The binder covered a patch of the ribosomal processing cysteine protease Prp made up of β-strands, their adjoining loops and one side of a helix. This surface was rich in arginine, with leucines and glutamines set among the positive charges. The binder was a minibinder of 87 residues. Every structure and outcome described here was computed, and none rests on a binding measurement.

Target sequence: MKRSRSPKPARSPLLVLFQRQARDIVAFEVRGHAGFAPAGSDLVCAAVSALVLASAEGLKRHCAAHAVVLDSGERYQLTLPEGGGSAAQAVLKTMLTGLRAVGRAYPGYMRIRQARLLPTGSRERPKKRRSRAV

Starting binder: QLPRITRAAFRELVELARTDPEEAARELERLARGSRDPEGWVDFDDPLAIILDIAEDAADGRSYEVPEEELRAAEDELAREGILDDR

Modelled complex:
């Protein structure tokens, strides 16, 4: 029987990206593998999966939030195309808090990034004169 | 990739987020402007997003004091990523 070799852990942590508009989380994505242990027994990946799946279910069942999920096994992406209101934000921000705790417990196995959308065509804002009176 | 900042500058941003949340967000945006992608997204390492979290709490009238140990952990992570100047 030919078994595919488990991939050697590439030296790349599990990547989590949160996307924000103003103060709201509008999407997140999880990619890759932590490489803490082989697939199926990786405690970091298991903790991340539990947080993500519980949050996705909470958005759907408890927040009346329309969530679009794409899950390829290598990449999990959740988007709120219409936003979700304050309850959805509480769920997503709680998930972020939990992920941060996992990252502190297992340094180097996860990297979290935040992305903020700026308005299209943003440019340097007009500046007030520095010497203006108050 | 963001330009390097000093520990003092990071701590000034933390304090600015408490007192002037809109200005703190603008300062992070300014620091990140050169890393904006074609769709307008600007990325931050998550330890810098503590600034945004504090600003959001202040704007909502909440005052959660991030523990000093978490601020140090954020600084240490930024230093390991080459973003925080230890001088």
């Amino acid at each position: 029987m030919k078994r595919s070799r488990s991939p050697k852990p590439a030296r790349s942590p599990l990547l989590v990206l949160f996307q924000r508009q103003a103060r709201d989380i509008v999407a997140f994505e999880v990619r890759g593998h932590a490489g803490f242990a082989p697939a199926g027994s990786d405690l970091v990946c298991a903790a991340v999966s539990a947080l993500v799946l519980a949050s996705a279910e909470g958005l759907k069942r408890h927040c009346a939030a329309h969530a679009v999920v794409l899950d390829s096994g290598e990449r999990y992406q959740l988007t709120l195309p219409e936003g979700g209101g304050s309850a959805a934000q509480a769920v997503l921000k709680t998930m972020l808090t939990g992920l941060r705790a996992v990252g502190r417990a297992y340094p180097g196995y996860m990297r979290i990034r935040q992305a903020r959308l700026l308005p299209t065509g943003s440019r340097e804002r007009p500046k007030k004169r520095r010497s203006r009176a108050v | 990739q963001l330009p390097r900042i000093t520990r003092a500058a990071f701590r000034e941003l933390v304090e600015l987020a408490r007192t002037d949340p809109e200005e703190a967000a603008r300062e992070l945006e300014r620091l990140a402007r050169g890393s904006r992608d074609p769709e307008g997204w600007v990325d931050f390492d998550d330890p810098l997003a503590i600034i945004l979290d504090i600003a959001e709490d202040a704007a909502d009238g909440r005052s959660y004091e991030v523990p000093e140990e978490e601020l140090r952990a954020a600084e240490d992570e930024l230093a390991r990523e080459g973003i925080l100047d230890d001088r």

In the starting model, a short strand of the binder lay alongside a strand of the target. Backbone hydrogen bonds joined binder G40, V42, F44 and D46 to target L118, R116, Q114 and I112, respectively. Around this seam, the binder's D45, D46, D53, E56, D60 and E81 formed salt bridges with basic side chains of the target. Each candidate was made from the best design up to that point, called the parent, and compared with it. All changes were in the binder.

## Candidate 1: R36Q and E39R

Both changes fell in the loop leading into the binder's strand, where R36 rested against target L118 and E39 grazed target L117. Predicted binding was reduced, and the starting design remained the parent.

Q36 made no lasting contact, and R39 only brushed target Q19, L117 and R123. A new salt bridge between binder E29 and target R116 did not compensate. The shorter side chain at 36 may have left L118 less covered, and a positive charge at 39 may have suited the basic surface poorly, but the two effects were not separated.

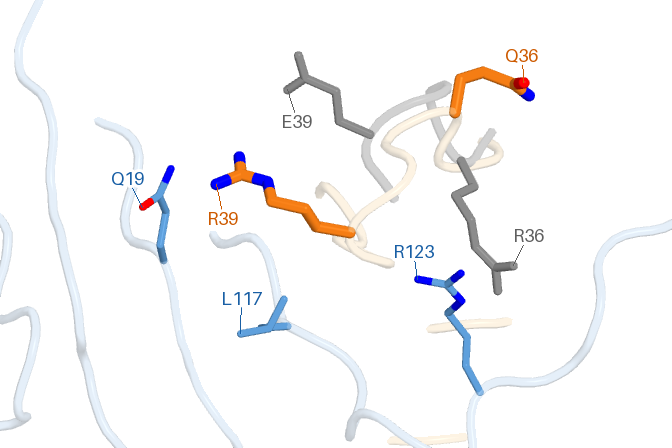
R36Q and E39R near target Q19, L117 and R123, with the old binder laid onto the new pose; old side chains are gray, new ones orange and target residues blue. In every panel, a dashed line is a polar contact in that particular model; some don't hold up in repeat predictions, and the text doesn't count them.

## Candidate 2: E81D

E81, in the binder's fourth helix, formed a salt bridge with target R111. Its replacement by aspartate was predicted to diminish binding and was not kept.

D81 was left at the fringe of R111, although binder W41 gained contact with target R20 and binder D53 paired with target R116. Aspartate carries the same charge as glutamate on a side chain one methylene shorter, so the likely problem was reach.

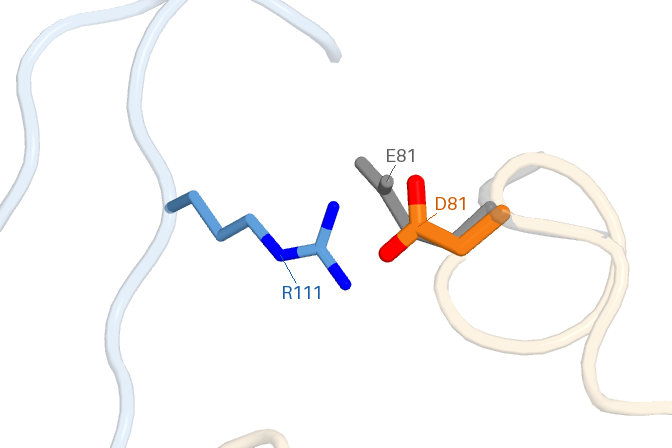
E81D beside target R111, with the old binder laid onto the new pose.

## Candidate 3: E39M and V42F

Loop residue E39 had only a glancing contact with target L117. V42, in the binder's strand, was hydrogen-bonded through its backbone to target R116 and leaned on target L118. The candidate was expected to be a weaker binder and was set aside.

The complex could not be modelled reliably, so no new contacts could be assigned. A phenyl ring may have been too bulky for the space valine occupied between the paired strands, though E39M could also have contributed.

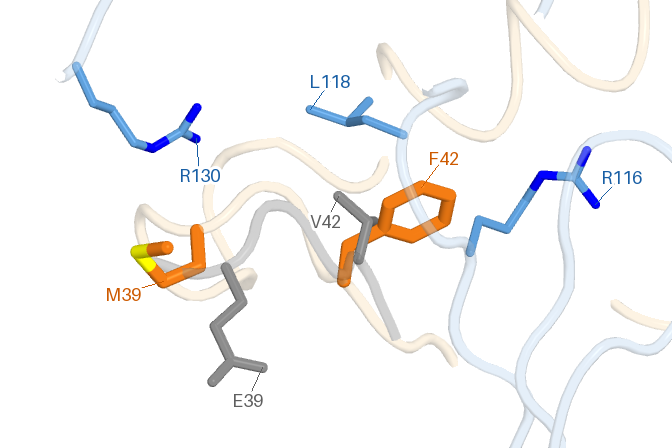
V42F and E39M with target R116, L118 and R130.

## Candidate 4: F44L

F44, further along the binder's strand, met target Q114 through both a backbone hydrogen bond and side-chain packing. With leucine in its place, predicted binding was essentially unchanged, and the parent was retained.

L44 preserved the hydrogen bond but not the packing. Elsewhere, binder W41 reached target R20, while the backbone bond from binder G40 to target L118 disappeared. The aromatic ring thus seemed dispensable, at least when another hydrophobic side chain replaced it.

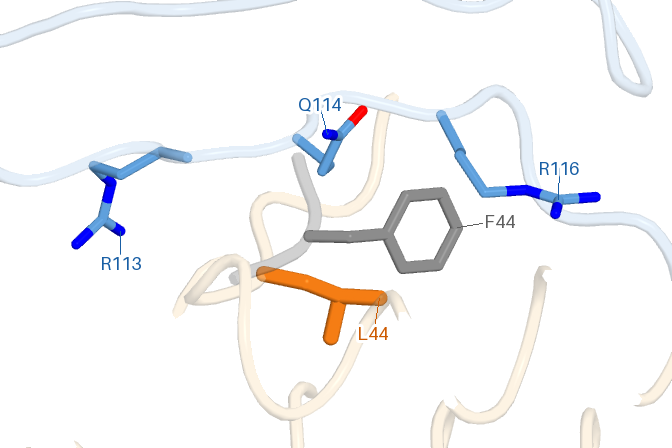
F44L with target R113, Q114 and R116.

## Candidate 5: E29L and E81K

E29, in the binder's second helix, lay against target L118, and E81 was paired with target R111. This candidate was far inferior by the score and was discarded.

No dependable arrangement of the two proteins emerged. Lysine at 81 would have set a positive charge opposite an arginine, a plausible cause given that merely shortening this acid had been unfavorable. The share due to E29L remained unknown.

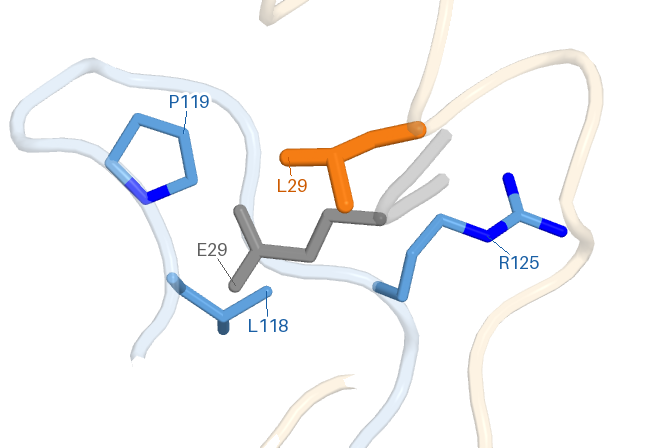
E29L with target L118, P119 and R125.

## Candidate 6: V42L and E70M

V42 bonded to the backbone of target R116 and touched target L118, while E70, in the fourth helix, skimmed target R104. Together the changes were predicted to diminish binding, and neither was carried forward.

The binder's placement was again too uncertain to interpret. Both candidates that enlarged residue 42 had now fared poorly, which suggested a preference for compact, β-branched valine, a residue well suited to strands. Each had included another change, however, so this remained an inference.

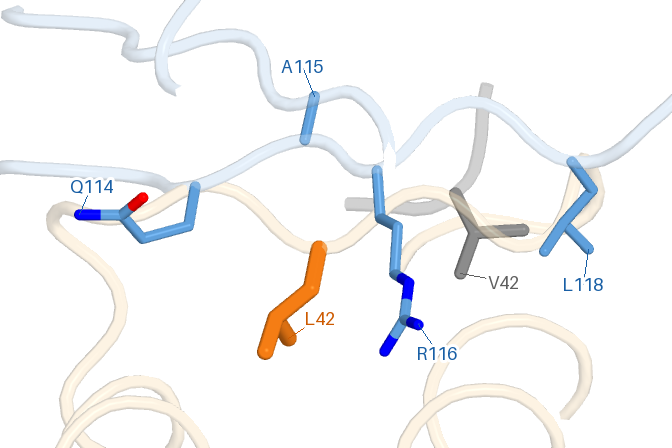
V42L with target Q114, A115, R116 and L118, the variant laid onto the earlier design's pose.

## Candidate 7: E29Q, F44H and A49Q

E29 contacted target L118, while F44 in the strand and A49 in the third helix both lay against target Q114. Predicted binding was greatly reduced, and the parent stood.

The model gave no trustworthy interface. Glutamine may have crowded the space where the small A49 approached Q114, and histidine may have made that region too polar. With three simultaneous changes, none could be singled out.

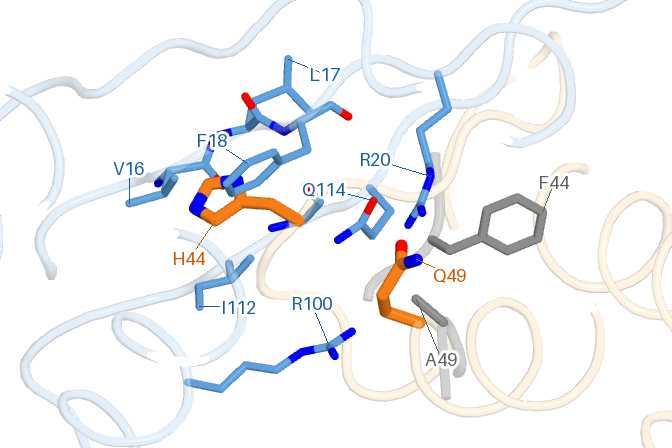
F44H and A49Q amid target residues including R100, I112, R113 and Q114, the variant laid onto the earlier design's pose.

## Candidate 8: E29V and R36L

Helix residue E29 and loop residue R36 both rested on target L118, and both were exchanged for hydrophobic residues. The candidate was about level with the parent by the score and was not adopted.

L36 maintained the contact with L118, whereas V29 made only a marginal one. Position 36 therefore seemed to need a nonpolar surface more than a charge, something either leucine or the aliphatic stem of arginine could supply.

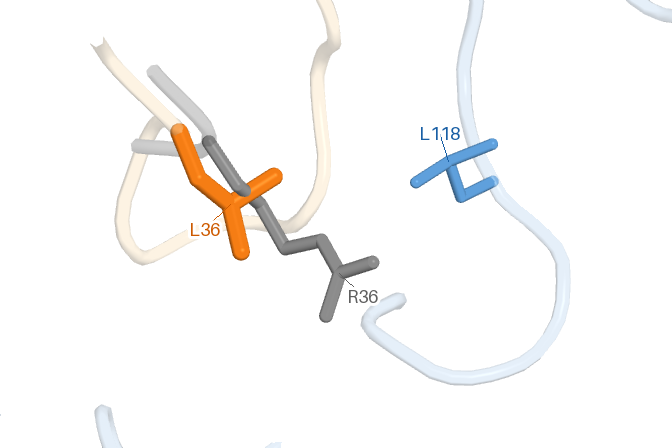
R36L beside target L118, with the old binder laid onto the new pose.

## Candidate 9: A25I, E29D and E56D

In the second helix, A25 had no persistent contact and E29 touched target L118. In the third, E56 lay along target R23 and formed a salt bridge with target K93. The combination was predicted to boost binding and became the new parent.

D29 stayed against L118 and now also met target R116, forming a salt bridge, while I25 lightly touched the same arginine. D56 kept its predecessor's contacts and added a salt bridge to R23. Binder V42 and L52 also settled against target R116 and R20, respectively. The shorter acids may have positioned their charges better, although no change was tested alone.

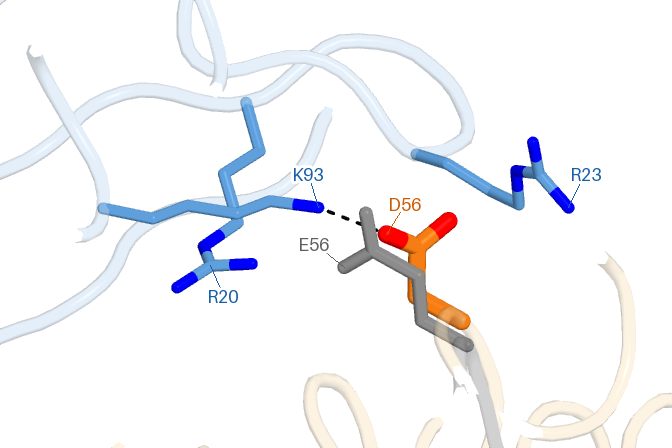
E56D with target R20, R23 and K93.

## Candidate 10: W41E

W41, in the binder's strand, spread across target Q19, A115, R116 and L117. The glutamate variant was expected to be a weaker binder and did not replace the parent.

E41 reached only A115 and L117 and formed no salt bridge, despite the arginines nearby. This site apparently valued the broad, largely nonpolar face of the indole ring above a complementary charge.

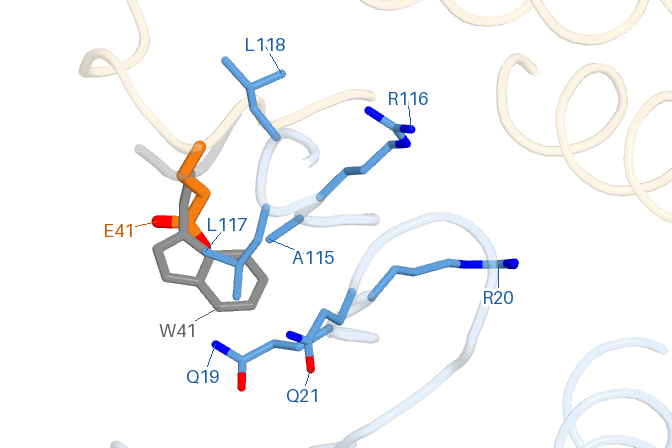
W41E with target residues including Q19, A115, R116 and L117.

## Candidate 11: D43E and A59L

D43, in the strand, formed a salt bridge with target R113, and A59, in the third helix, was just within reach of target R23. Predicted binding was improved, and both changes passed into the next parent.

E43 retained the salt bridge and added contact with target A115, while L59 lay against R23. Binder V42 lost its packing with target R116, as did binder D56 with R23. Both longer side chains probably buried more surface, the leucine taking advantage of arginine's hydrocarbon stem, but their separate contributions were unresolved.

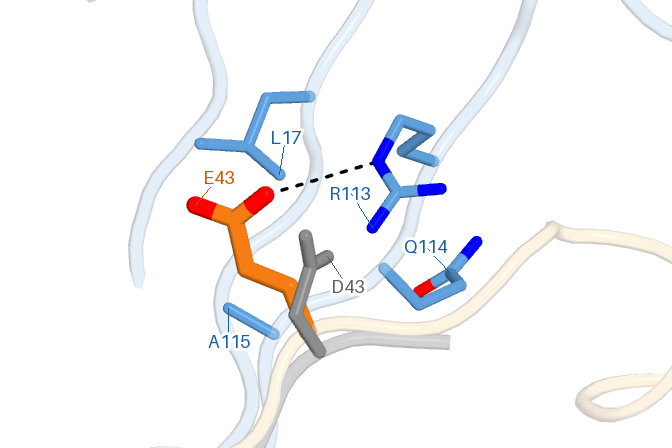
D43E with target L17, R113, Q114 and A115.

## Candidate 12: W41L and F44Y

W41 covered target Q19, A115, R116 and L117. In this parent, F44 touched target Q114 and R116 and bonded to the backbone of Q114. The candidate was inferior by the score, so the parent was kept.

Y44 reproduced the contacts of phenylalanine, and binder D56 regained its packing with target R23, but L41 touched only A115. The loss of tryptophan was the likelier cause. Taken with W41E, this suggested that size mattered here as well as hydrophobicity.

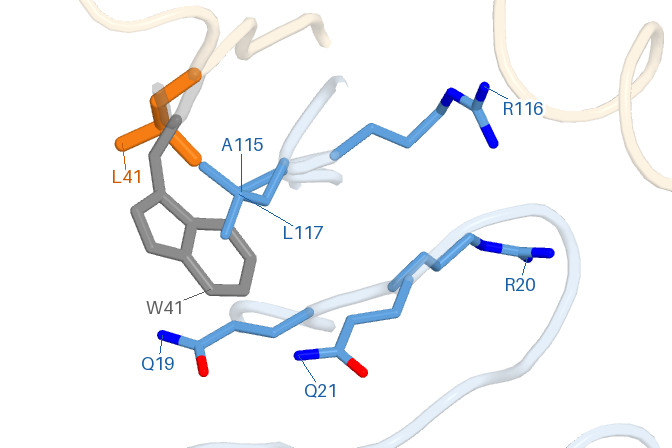
W41L with target residues including Q19, A115, R116 and L117.

## Candidate 13: A8R

A8, in the binder's first helix, had no regular contact with the target. Arginine there left predicted binding about the same and was not carried forward.

R8 likewise stayed clear of the target, and the only gain was renewed contact between binder V42 and target R116. An added positive charge seemed tolerable away from the interface.

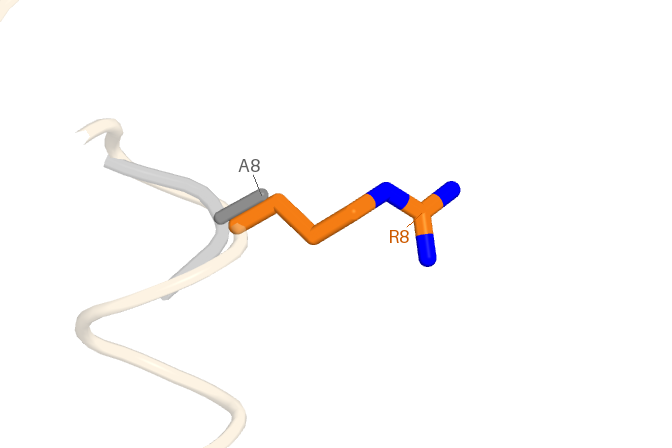
A8R, with no target residue close enough to be drawn.

## Candidate 14: E43Q, D53E and E70D

Three binder acids were changed. E43 paired with target R113 and touched A115, D53 in the third helix bridged target R20 and R100, and E70 now lay against target R104 in a salt bridge. The set was predicted to diminish binding and was dropped.

Q43 hydrogen-bonded to R113 and touched target L17 and A115, E53 paired only with R100, and D70 lost hold of the target. Salt bridges from binder D29 to target R116 and from binder D56 to target R23 and K93 also vanished. New packing by binder L52 and D56 evidently did not offset this broad loss of charge pairing, which could not be traced to one change.

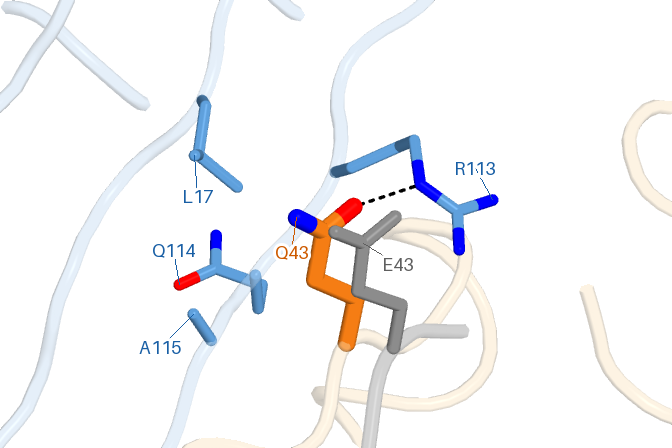
E43Q with target L17, R113, Q114 and A115.

## Candidate 15: D85E

D85, in the loop at the binder's C-terminus, made no sustained contact with the target. With glutamate there, predicted binding was effectively unchanged, and the parent stayed in place.

E85 also remained apart from the target, so its extra length probably had nothing to act on. The contact between binder V42 and target R116 reappeared, again without evident benefit.

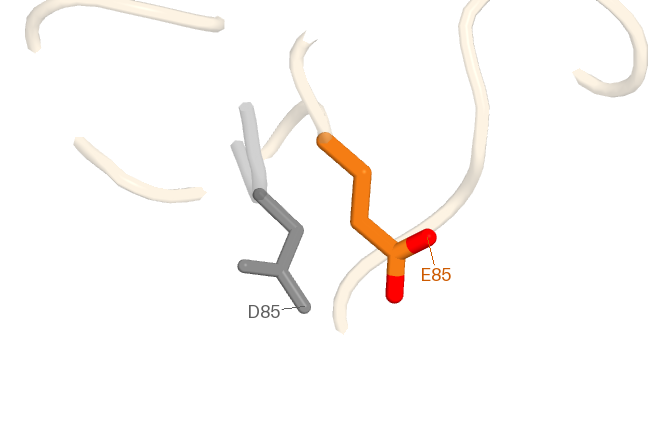
D85E, with no target residue near enough to be shown.

## Candidate 16: D57N

D57 sat in the third helix without consistently touching the target. The asparagine variant was expected to be a stronger binder and took over as the parent.

N57 made no lasting contact either. Binder W41 gained target R20, and binder V42 and L52 met target R116, while the salt bridges from binder D53 to target R20 and from binder E70 to target R104 were lost. These shifts did not clearly explain the result. Removing a charge from an acid-rich helix may have eased repulsion within the binder.

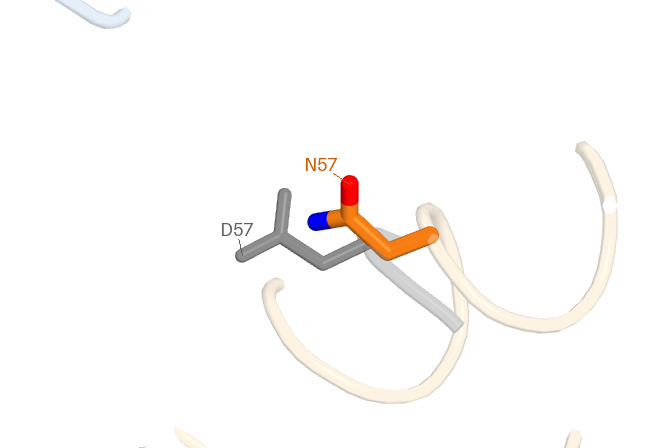
D57N, with no target residue within drawing range.

## Candidate 17: W41E

W41E was tried on the new parent, in which the tryptophan spanned target Q19, R20, A115, R116 and L117. Predicted binding was sharply reduced, and the change was rejected.

E41 touched only A115, and binder R36 and V42 lost their packing against target L118 and R116, respectively. The penalty exceeded that in candidate 10, perhaps because the ring now covered more of the target and helped to seat its neighbors.

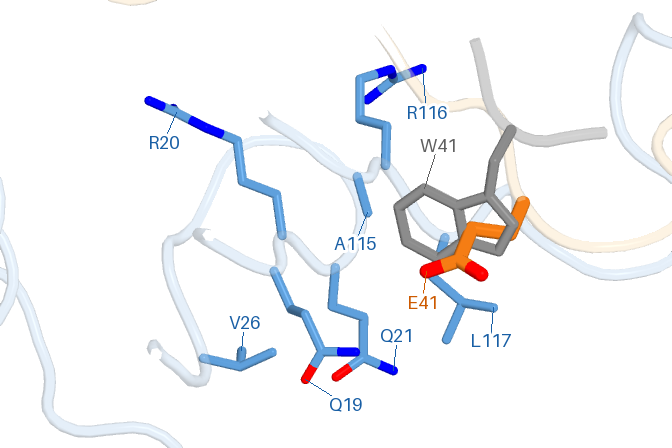
W41E with target residues including Q19, R20, A115, R116 and L117.

## Candidate 18: D29E and L59A

These changes restored two starting residues. D29 had paired with target R116 and touched target L118, and L59 had rested on target R23. The candidate was expected to be a much weaker binder and was not kept.

E29 still engaged R116 but left L118, and A59 scarcely reached R23. The contact of binder R36 with L118 and the salt bridge from binder D56 to target K93 were lost too. The interface appeared to loosen at both ends of the patch, though the cost could not be divided between the two changes.

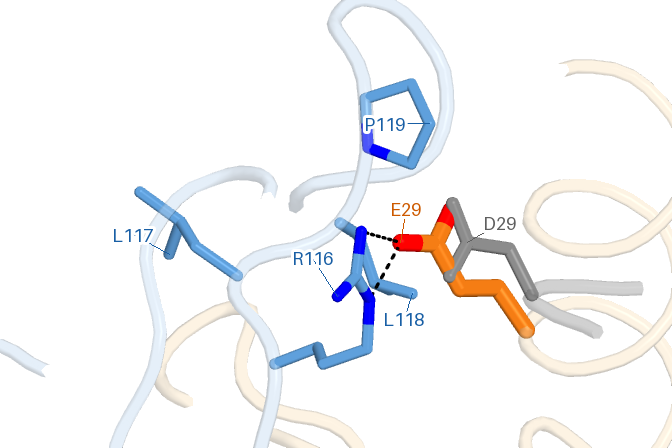
D29E with target R116, L117, L118 and P119.

## The resulting design

The best design overall was candidate 16, which carried A25I, E29D, D43E, E56D, D57N and A59L. It was far superior to the starting design by the score, and its interface was modelled with confidence.

Final binder: QLPRITRAAFRELVELARTDPEEAIRELDRLARGSRDPEGWVEFDDPLAIILDIADNALDGRSYEVPEEELRAAEDELAREGILDDR

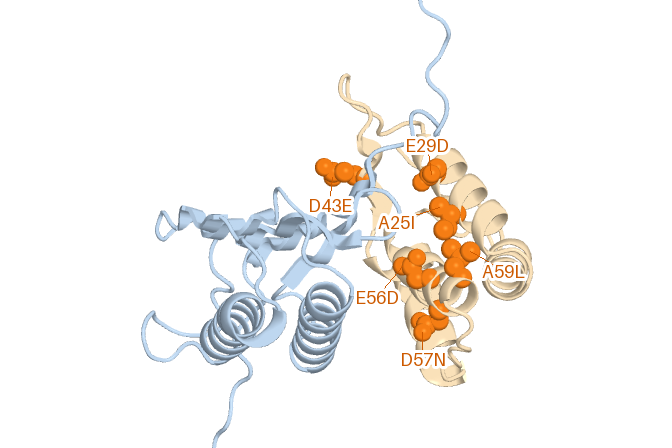
The whole final complex, with the target pale blue, the binder pale orange and side chains that differ from the start shown as orange spheres.

The predictions favored a binder that paired its backbone, from G40 to D46, with the target's stretch from I112 to L118. On that binder strand, the clearest preference was for the broad ring of W41. Compact V42 and small A49 seemed best left alone, while position 44 tolerated leucine in place of phenylalanine. Nonpolar surface also appeared useful at binder position 36, against target L118, and at position 59, against the stem of target R23.

Around this core, the models favored acids of the right length. Binder D29 faced target R116, E43 faced R113, D45 faced R111 and R113, D46 and D53 faced R100, D56 faced R23 and K93, D60 faced R23, and E81 faced R111. Negative charge was not favored everywhere, since neutral asparagine did better at binder position 57, which lacked a direct contact. The predictions argued most directly against replacing W41 or shortening E81. Less certainly, because the changes came in groups, they also argued against enlarging residue 42, placing positive charges opposite the target's arginines, and undoing D29 and L59 together.